Scientist: The target is a bacterial 2-C-methyl-D-erythritol 2,4-cyclodiphosphate synthase, an enzyme of isoprenoid precursor synthesis. The site combines loops with neighboring helical surface, and the binder is a 63-residue minibinder.

Target sequence: MKDIRTGLGYDLHRLEAGRPFILGGIHIPADFGPVGYSDGDALIHAICDAMIGALSLGDIGQHFPDTDPEFKGINSMILLEKTMNLVRKHGYSINNIDSTVILESPRISPYMDPIKESLAGVLGIPADRISVKATTNERVDATGEGRAIAVYTSILLIK

Starting binder: RKLFSKEEFFKAAYEILKYSKGSTEEIVLKQFKIYIKYFGGDKEMYKEVKEYIKEYKEKKKKQ

The two are predicted to dock like this:
């Protein structure tokens, strides 16, 4: 019998000059990037948040708190791998992921295929099960003013 | 056609290693295989990154 769970994840990071811009494990050329306790990868964080939420195990901050030195400056691909191990431990697999990245700049559409392949490789699923979309915020709020990146992620887990 | 210049590729490699605290060589090399595939790398670039990872790990071991 199928057991199906949905998860919803959200993450937002301020953007600052001099920070590398990393999204989905891919370095994107820019003179600024997301700020975070980790490497600031908002796409991976939203995906982790969705996975943890679908398992009813809280949120990403509860599992990877910014008070633990182990996670200071960590590559978010490691967080994704740890979270996928948690999904497998609970007997689930991923059916599909759908993410929306809210970002004014840089343009990320040329990087969508490498991003999906990067995520697929860690998650152990085909890249066509991962959808990553980008939109602006119509110049509204911090994201629309180019001061932040935000990501929403929906996930479907199956057992 | 290429998404990164060679200089941008090696800058990206450095940033991945800087943020790979606790990473295994396998995770870092997987990210670089994707970089090579999409950003125009070759066997020489991959070899250079692999050697850099090994030297980096040897320095950490000696501290």

Colleague: Every structure and binding outcome we discuss is a computed prediction, with no measurement behind it. Each candidate carries one mutation and is compared with the parent sequence, the best design up to that point.

Scientist: Take Lys30→Gln, in the binder's second helix, where lysine grazes the target's Gly121. How does it rank?

Colleague: Level with the parent in predicted binding, so lysine stays. Glutamine only brushes the target's Ser118, Gly121 and Val122, suggesting that the positive charge matters little at this edge.

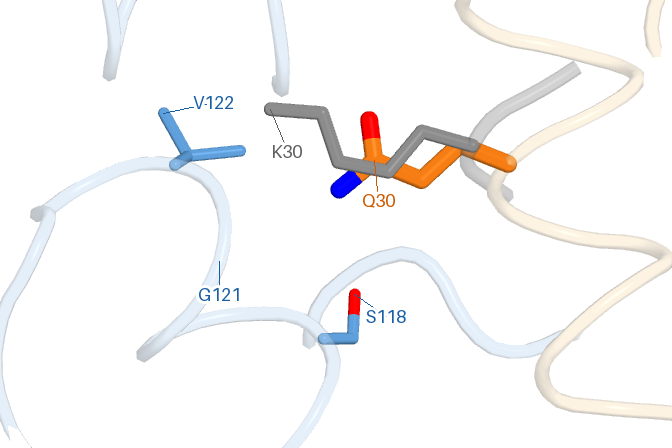
Lys30→Gln beside Ser118, Gly121 and Val122, with the old side chain gray, the new one orange and target residues blue. In every panel, a dashed line is a polar contact in that particular model; the discussion ignores those that don't recur across predictions.

Scientist: Phe39, in the same helix, rests against the target's Ile26 and Tyr111. If we swap in Phe39→Tyr, does the binder hold on differently?

Colleague: Not in the prediction, and phenylalanine remains. Tyrosine keeps the target's Tyr111 and trades Ile26 for Pro114. Either ring seems able to cover this patch.

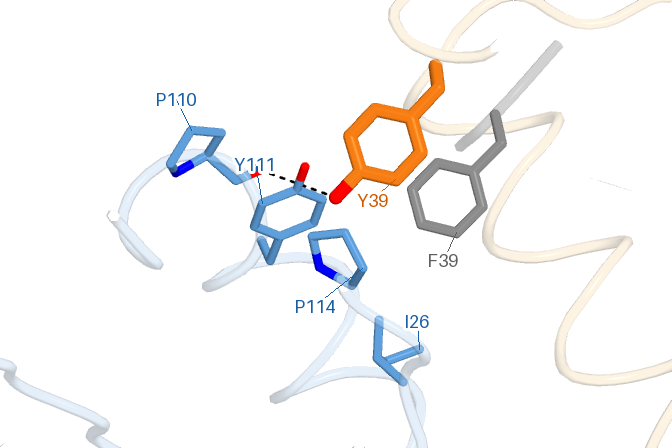
Phe39→Tyr with the target's Ile26, Pro110, Tyr111 and Pro114.

Scientist: Ser20, in the loop between the binder's first two helices, skims the target's Asn75 and Ile78. Would Ser20→Gln hold more firmly?

Colleague: Yes, more firmly by prediction, and it becomes the parent sequence. Glutamine lies against the target's Ile22, Asp39 and Asn75 and hydrogen-bonds to His27 and Asp39. Its longer reach and amide tip probably explain the gain. The binder's Lys21 and Ser23 also gain hydrogen bonds and Ile16 meets the target, while Leu3 and Ala12 lose packing.

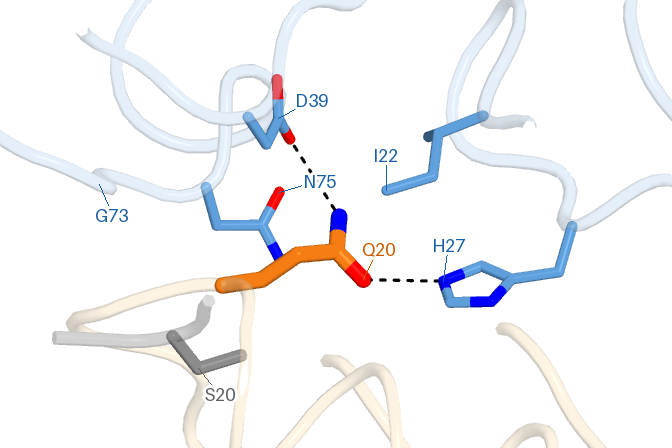
Ser20→Gln with the target's Ile22, His27, Asp39, Gly73 and Asn75.

Scientist: Next door, Tyr19 in the first helix leans on the target's Pro20. Does Tyr19→His weaken or strengthen binding?

Colleague: Neither, as modelled, so we keep tyrosine. Histidine finds no lasting partner, and the binder's Glu15 and Gln20 lose hydrogen bonds to the target's His27. The contacts don't explain why those losses cost nothing apparent.

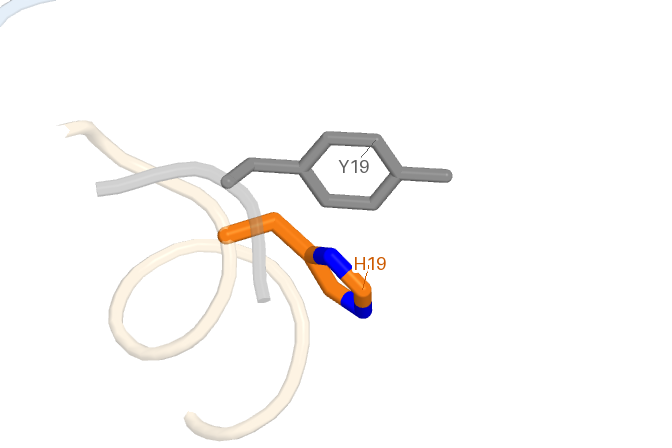
Tyr19→His, with the old binder overlaid on the new pose and no target residue near enough to draw.

Scientist: The binder's Tyr35, in the second helix, contacts the target's Ile26 and hydrogen-bonds to the His27 backbone. Where does Tyr35→His rank?

Colleague: Below the parent in predicted binding, so it is dropped. Histidine preserves both interactions, though the binder's Glu15 loses its bond to the target's His27. A smaller, more polar ring may cover the greasy isoleucine less well.

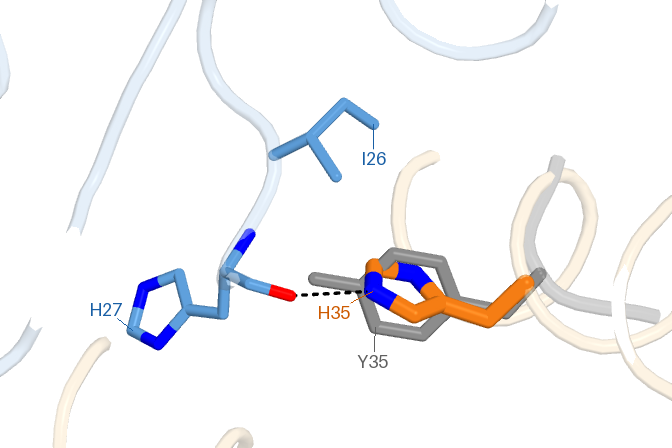
Tyr35→His with the target's Ile26 and His27.

Scientist: Ala12, in the binder's first helix, hardly reaches the target's His27. Does Ala12→Phe change the hold?

Colleague: Not really; the computed hold is as before, and alanine stays. The ring does settle against the target's His27 and Pro29, so added contact alone is no guarantee of a gain.

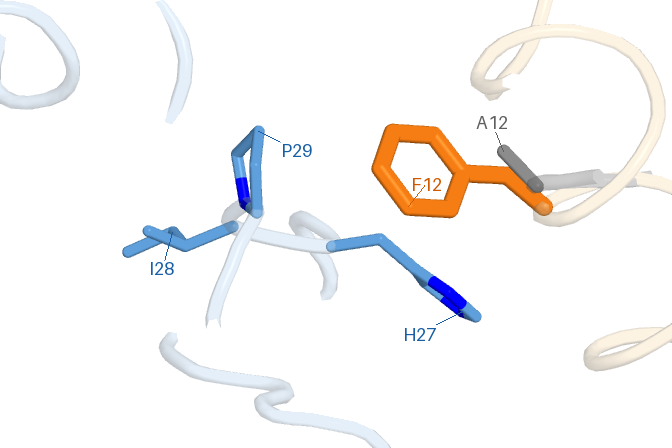
Ala12→Phe with the target's His27, Ile28 and Pro29.

Scientist: Phe4, in the binder's opening loop, sits against the target's Pro29. Would Phe4→Ile grip more firmly?

Colleague: No, the predicted grip is about the same, and the parent stands. Isoleucine makes no persistent target contact, which suggests the proline contact contributes little in this parent.

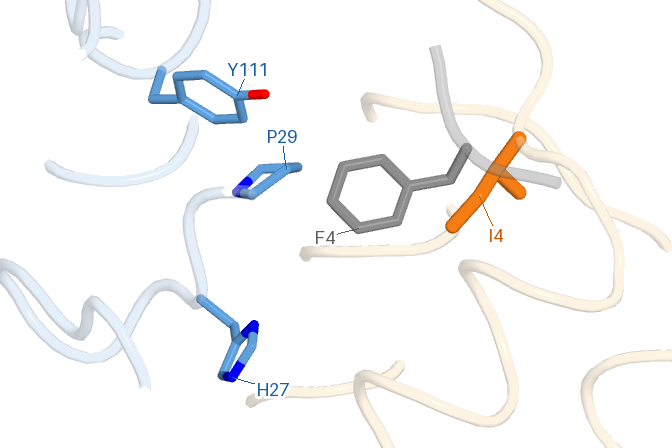
Phe4→Ile with the target's His27, Pro29 and Tyr111.

Scientist: Back to the binder's alanine that just reaches the target's His27. Does Ala12→Ile strengthen or weaken binding?

Colleague: It greatly strengthens predicted binding and joins Gln20 in the parent sequence. Isoleucine nestles against the target's His27. Phenylalanine reaches that residue too without helping, so I infer that shape matters: a compact, branched side chain may fill the gap more comfortably than a large flat ring.

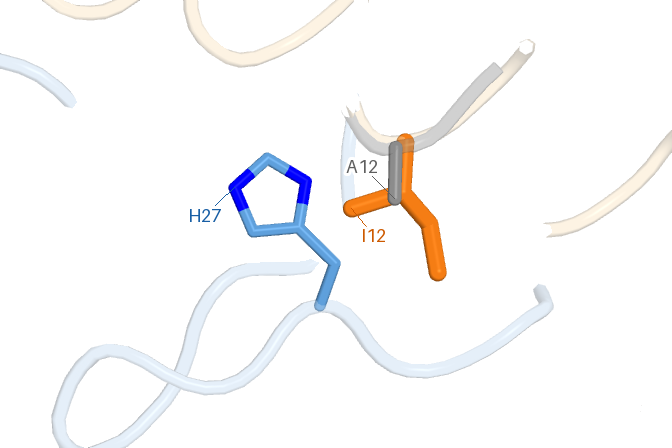
Ala12→Ile with the target's His27.

Scientist: The binder's Ile27, in the second helix, lightly touches the target's Asn75 and Ile78. How does Ile27→Leu compare?

Colleague: It ranks above the parent in predicted binding and is carried forward. Leucine meets the target's Met77, as does the binder's Gln31 now. Branching farther from the backbone probably presents its nonpolar tip better to the methionine, and leucine generally suits helices well.

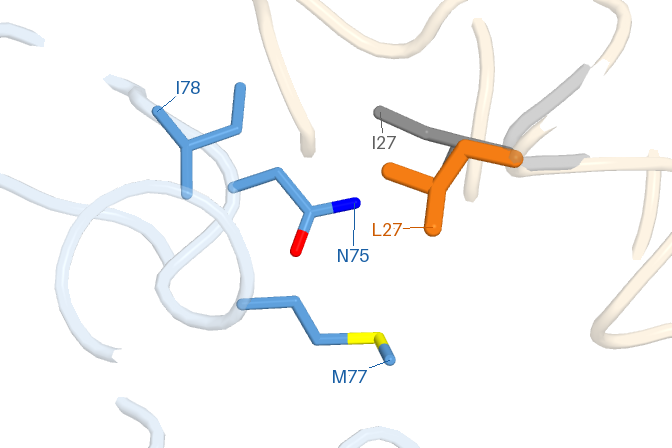
Ile27→Leu with the target's Asn75, Met77 and Ile78.

Scientist: If we swap in Tyr35→Glu, replacing the ring that meets the target's Ile26 and His27 backbone, is the hold different?

Colleague: Yes, the modelled binder loses much of its hold, so tyrosine stays. Glutamate has no stable partner, and the binder's Gln31 loses the target's Met77 and Ser118. A carboxylate suits a nonpolar neighbor poorly and cannot donate a hydrogen bond to backbone, which may be why it fares worse than histidine.

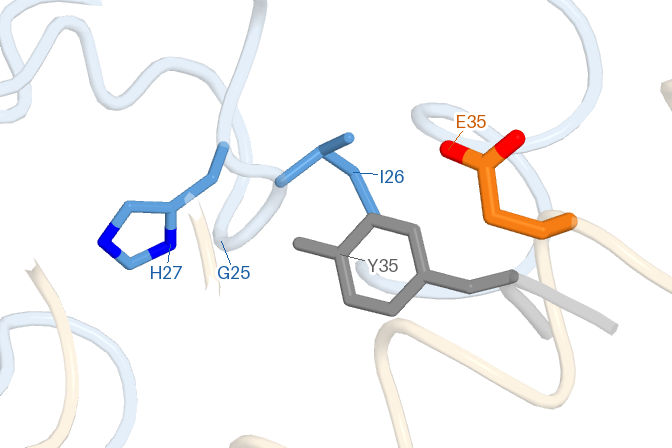
Tyr35→Glu with the target's Gly25, Ile26 and His27.

Scientist: The binder's Phe4 now touches both Pro29 and Tyr111 on the target. Would Phe4→Tyr hold more firmly?

Colleague: No, less firmly in the prediction, and it is set aside. Tyrosine keeps the target's Pro29 but loses Tyr111. Since isoleucine is tolerated in an earlier parent with no contact at all, the trouble may be accommodating the hydroxyl, though that is uncertain.

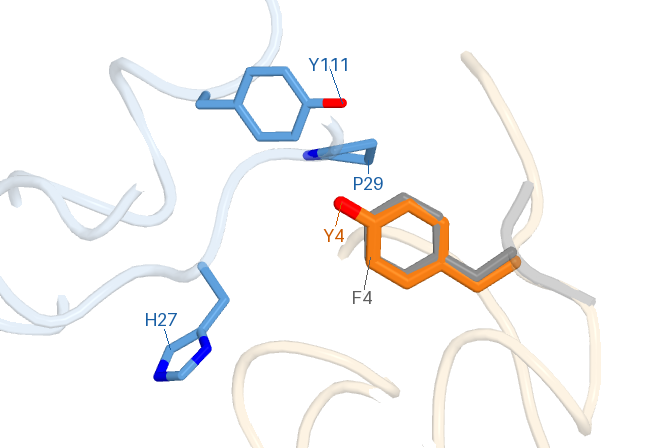
Phe4→Tyr with the target's His27, Pro29 and Tyr111.

Scientist: The binder's Gln20 lies against the target's Ile22, Asp39 and Asn75, with hydrogen bonds to His27, Asp39 and Asn75. What does Gln20→Phe do to binding?

Colleague: It sharply weakens predicted binding, so glutamine stays. Phenylalanine touches only the target's Asn75, and the binder's Glu15, Tyr19 and Lys21 lose packing too. A bulky ring without hydrogen-bonding groups seems mismatched to this largely polar spot.

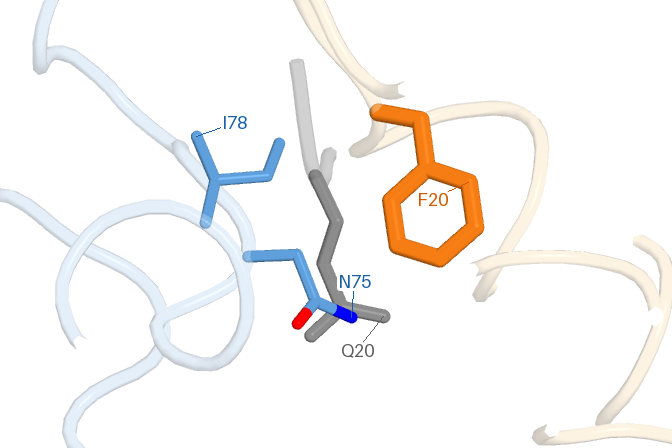
Gln20→Phe near the target's Asn75 and Ile78, with the old binder overlaid on the new pose.

Scientist: The binder's Phe39 now covers the target's Tyr111 and Pro114. Where does Phe39→His rank?

Colleague: Far below the parent in computed binding, and we leave it out. Histidine keeps no regular contact, and the binder's Gln31 loses its bond to the target's Ser118. With tyrosine tolerated earlier, the patch appears to need a larger, more hydrophobic ring than histidine offers.

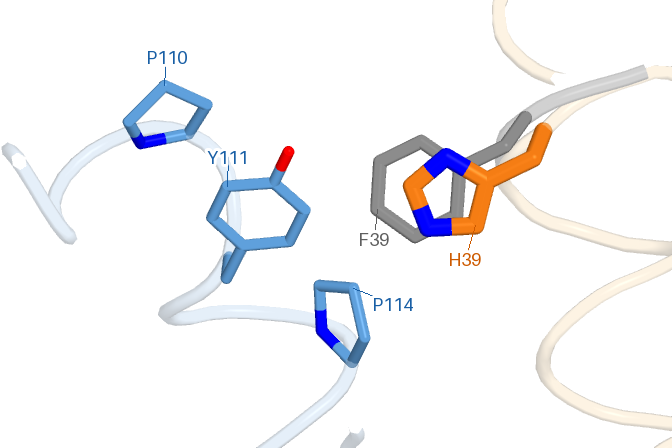
Phe39→His with the target's Pro110, Tyr111 and Pro114.

Scientist: Ile34, in the binder's second helix, fits against the target's Pro114, Glu117 and Ser118. With Ile34→Phe, does it hold on differently?

Colleague: Yes, the predicted hold is much poorer, so isoleucine remains. The ring retains the target's Glu117 and Ser118 but loses Pro114, while the binder's Gln20 and Gln31 lose bonds to Asn75 and Ser118 respectively. Extra bulk probably disturbs a close fit between the helices.

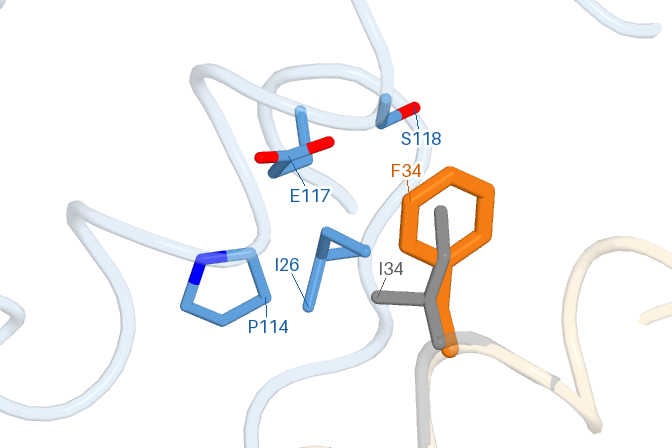
Ile34→Phe with the target's Ile26, Pro114, Glu117 and Ser118.

Scientist: Gln20→Ser restores the starting residue, replacing the amide that bonds to the target's His27, Asp39 and Asn75. Would that hold more firmly in this parent?

Colleague: No, far less firmly by prediction, and glutamine is kept. Serine only grazes the target's Asn75, and the binder's Ile12 and Phe4 lose their packing. Read alongside phenylalanine, this suggests the position needs length and polarity together.

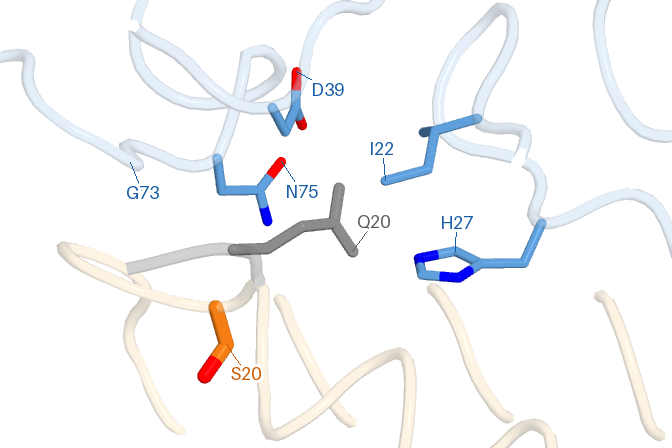
Gln20→Ser with the target's Ile22, His27, Asp39, Gly73 and Asn75.

Scientist: Glu15, in the binder's first helix, touches the target's Pro20 and hydrogen-bonds to His27. Does Glu15→Asp weaken or strengthen binding?

Colleague: Neither; predicted binding is steady, and the parent is unchanged. The shorter aspartate keeps the proline contact without the hydrogen bond, so that bond looks dispensable.

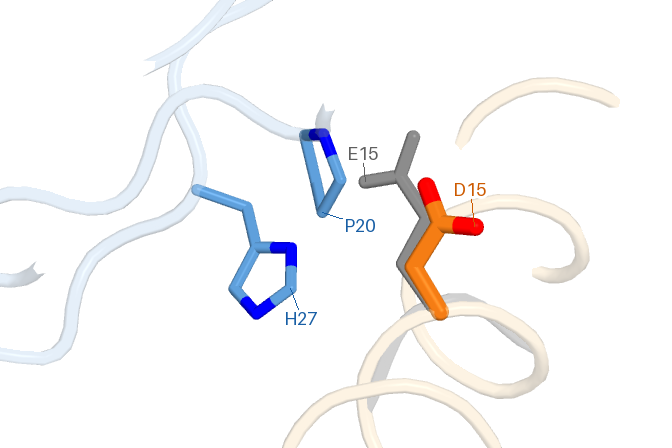
Glu15→Asp with the target's Pro20 and His27.

Scientist: The binder's loop residue Ser23 hydrogen-bonds to the target's Asn75. How does Ser23→Asp rank?

Colleague: Far below the parent in modelled binding, so serine stays. Aspartate has no lasting target contact, and the binder's Gln20 loses its packing with the target's Ile22 and Asp39 and its bond to Asn75. Replacing a small hydroxyl with a charged group plausibly unseats the loop.

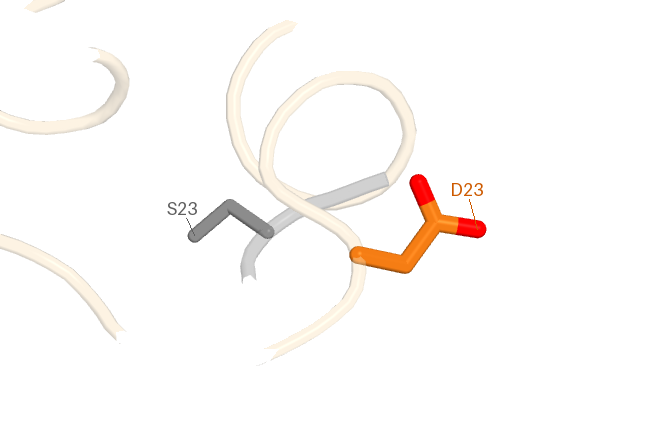
Ser23→Asp, with the old binder overlaid on the new pose and no target residue near enough to draw.

Scientist: Suppose we swap in Tyr35→Gln, again where tyrosine meets the target's Ile26 and His27 backbone. Does the hold change?

Colleague: Yes, it is predicted to loosen, and tyrosine remains. Glutamine preserves both interactions, as histidine does, though the binder's Gln31 trades its bond to the target's Ser118 for Asn75. Across these substitutions, keeping the backbone bond seems to limit the loss, while tyrosine's broad ring probably supplies better packing.

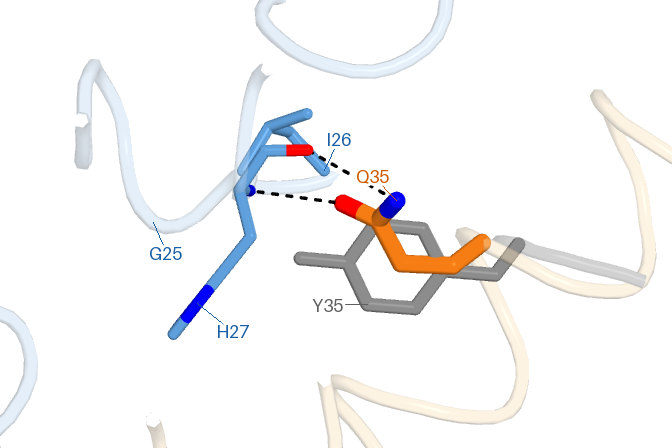
Tyr35→Gln with the target's Gly25, Ile26 and His27.

Scientist: Met45, in the binder's third helix, has no sustained contact with the target. Would Met45→Leu make it hold more firmly?

Colleague: Yes, more firmly in the prediction, and it enters the parent sequence. Leucine also stays clear of the target, so contacts don't explain the gain. It might steady the binder's own fold, but that is conjecture.

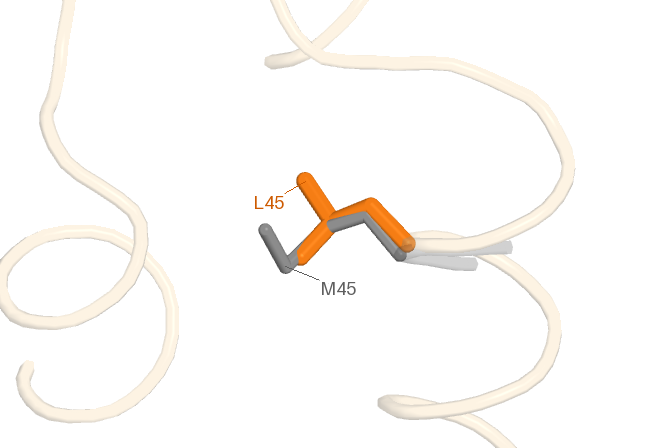
Met45→Leu, with no target residue near enough to draw.

Scientist: Which design comes out best overall?

Colleague: The one combining Ser20→Gln, Ala12→Ile, Ile27→Leu and Met45→Leu. Its predicted binding is far better than the starting binder's, and its interface is modelled with confidence.

Final binder: RKLFSKEEFFKIAYEILKYQKGSTEELVLKQFKIYIKYFGGDKELYKEVKEYIKEYKEKKKKQ

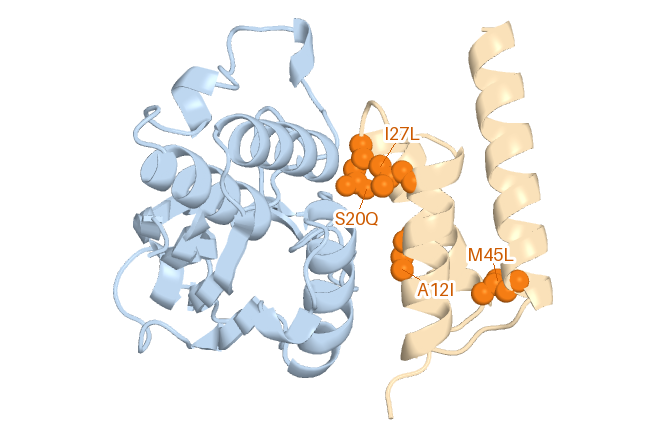
The whole final complex, with the target pale blue, the binder pale orange and side chains that differ from the start as orange spheres.

Scientist: So what does this target want from a binder?

Colleague: The predictions favor a polar loop supported by closely fitted hydrophobic side chains. In the binder's loop, position 20 does best with glutamine's long amide reaching the target's His27, Asp39 and Asn75, and position 23 with a small hydroxyl beside Asn75. Aliphatic residues suit binder positions 12, 27 and 34: isoleucine against the target's His27, leucine against Met77, and isoleucine against Pro114. The binder's Tyr35 offers both a ring for the target's Ile26 and a hydrogen bond to its backbone, while position 39 takes phenylalanine or tyrosine over the target's Tyr111 and Pro114. Away from the interface, leucine is preferred at 45.

The binder's Lys37 and Tyr38 also engage the target's Glu117, through a salt bridge and a hydrogen bond, but no candidate tests them. Binder positions 15, 19 and 30 tolerate the substitutions tried. The predictions argue against negative charge at 23 or 35, histidine or glutamine at 35, histidine at 39, tyrosine at 4, a bulky ring at 20 or 34, and shortening 20 to serine.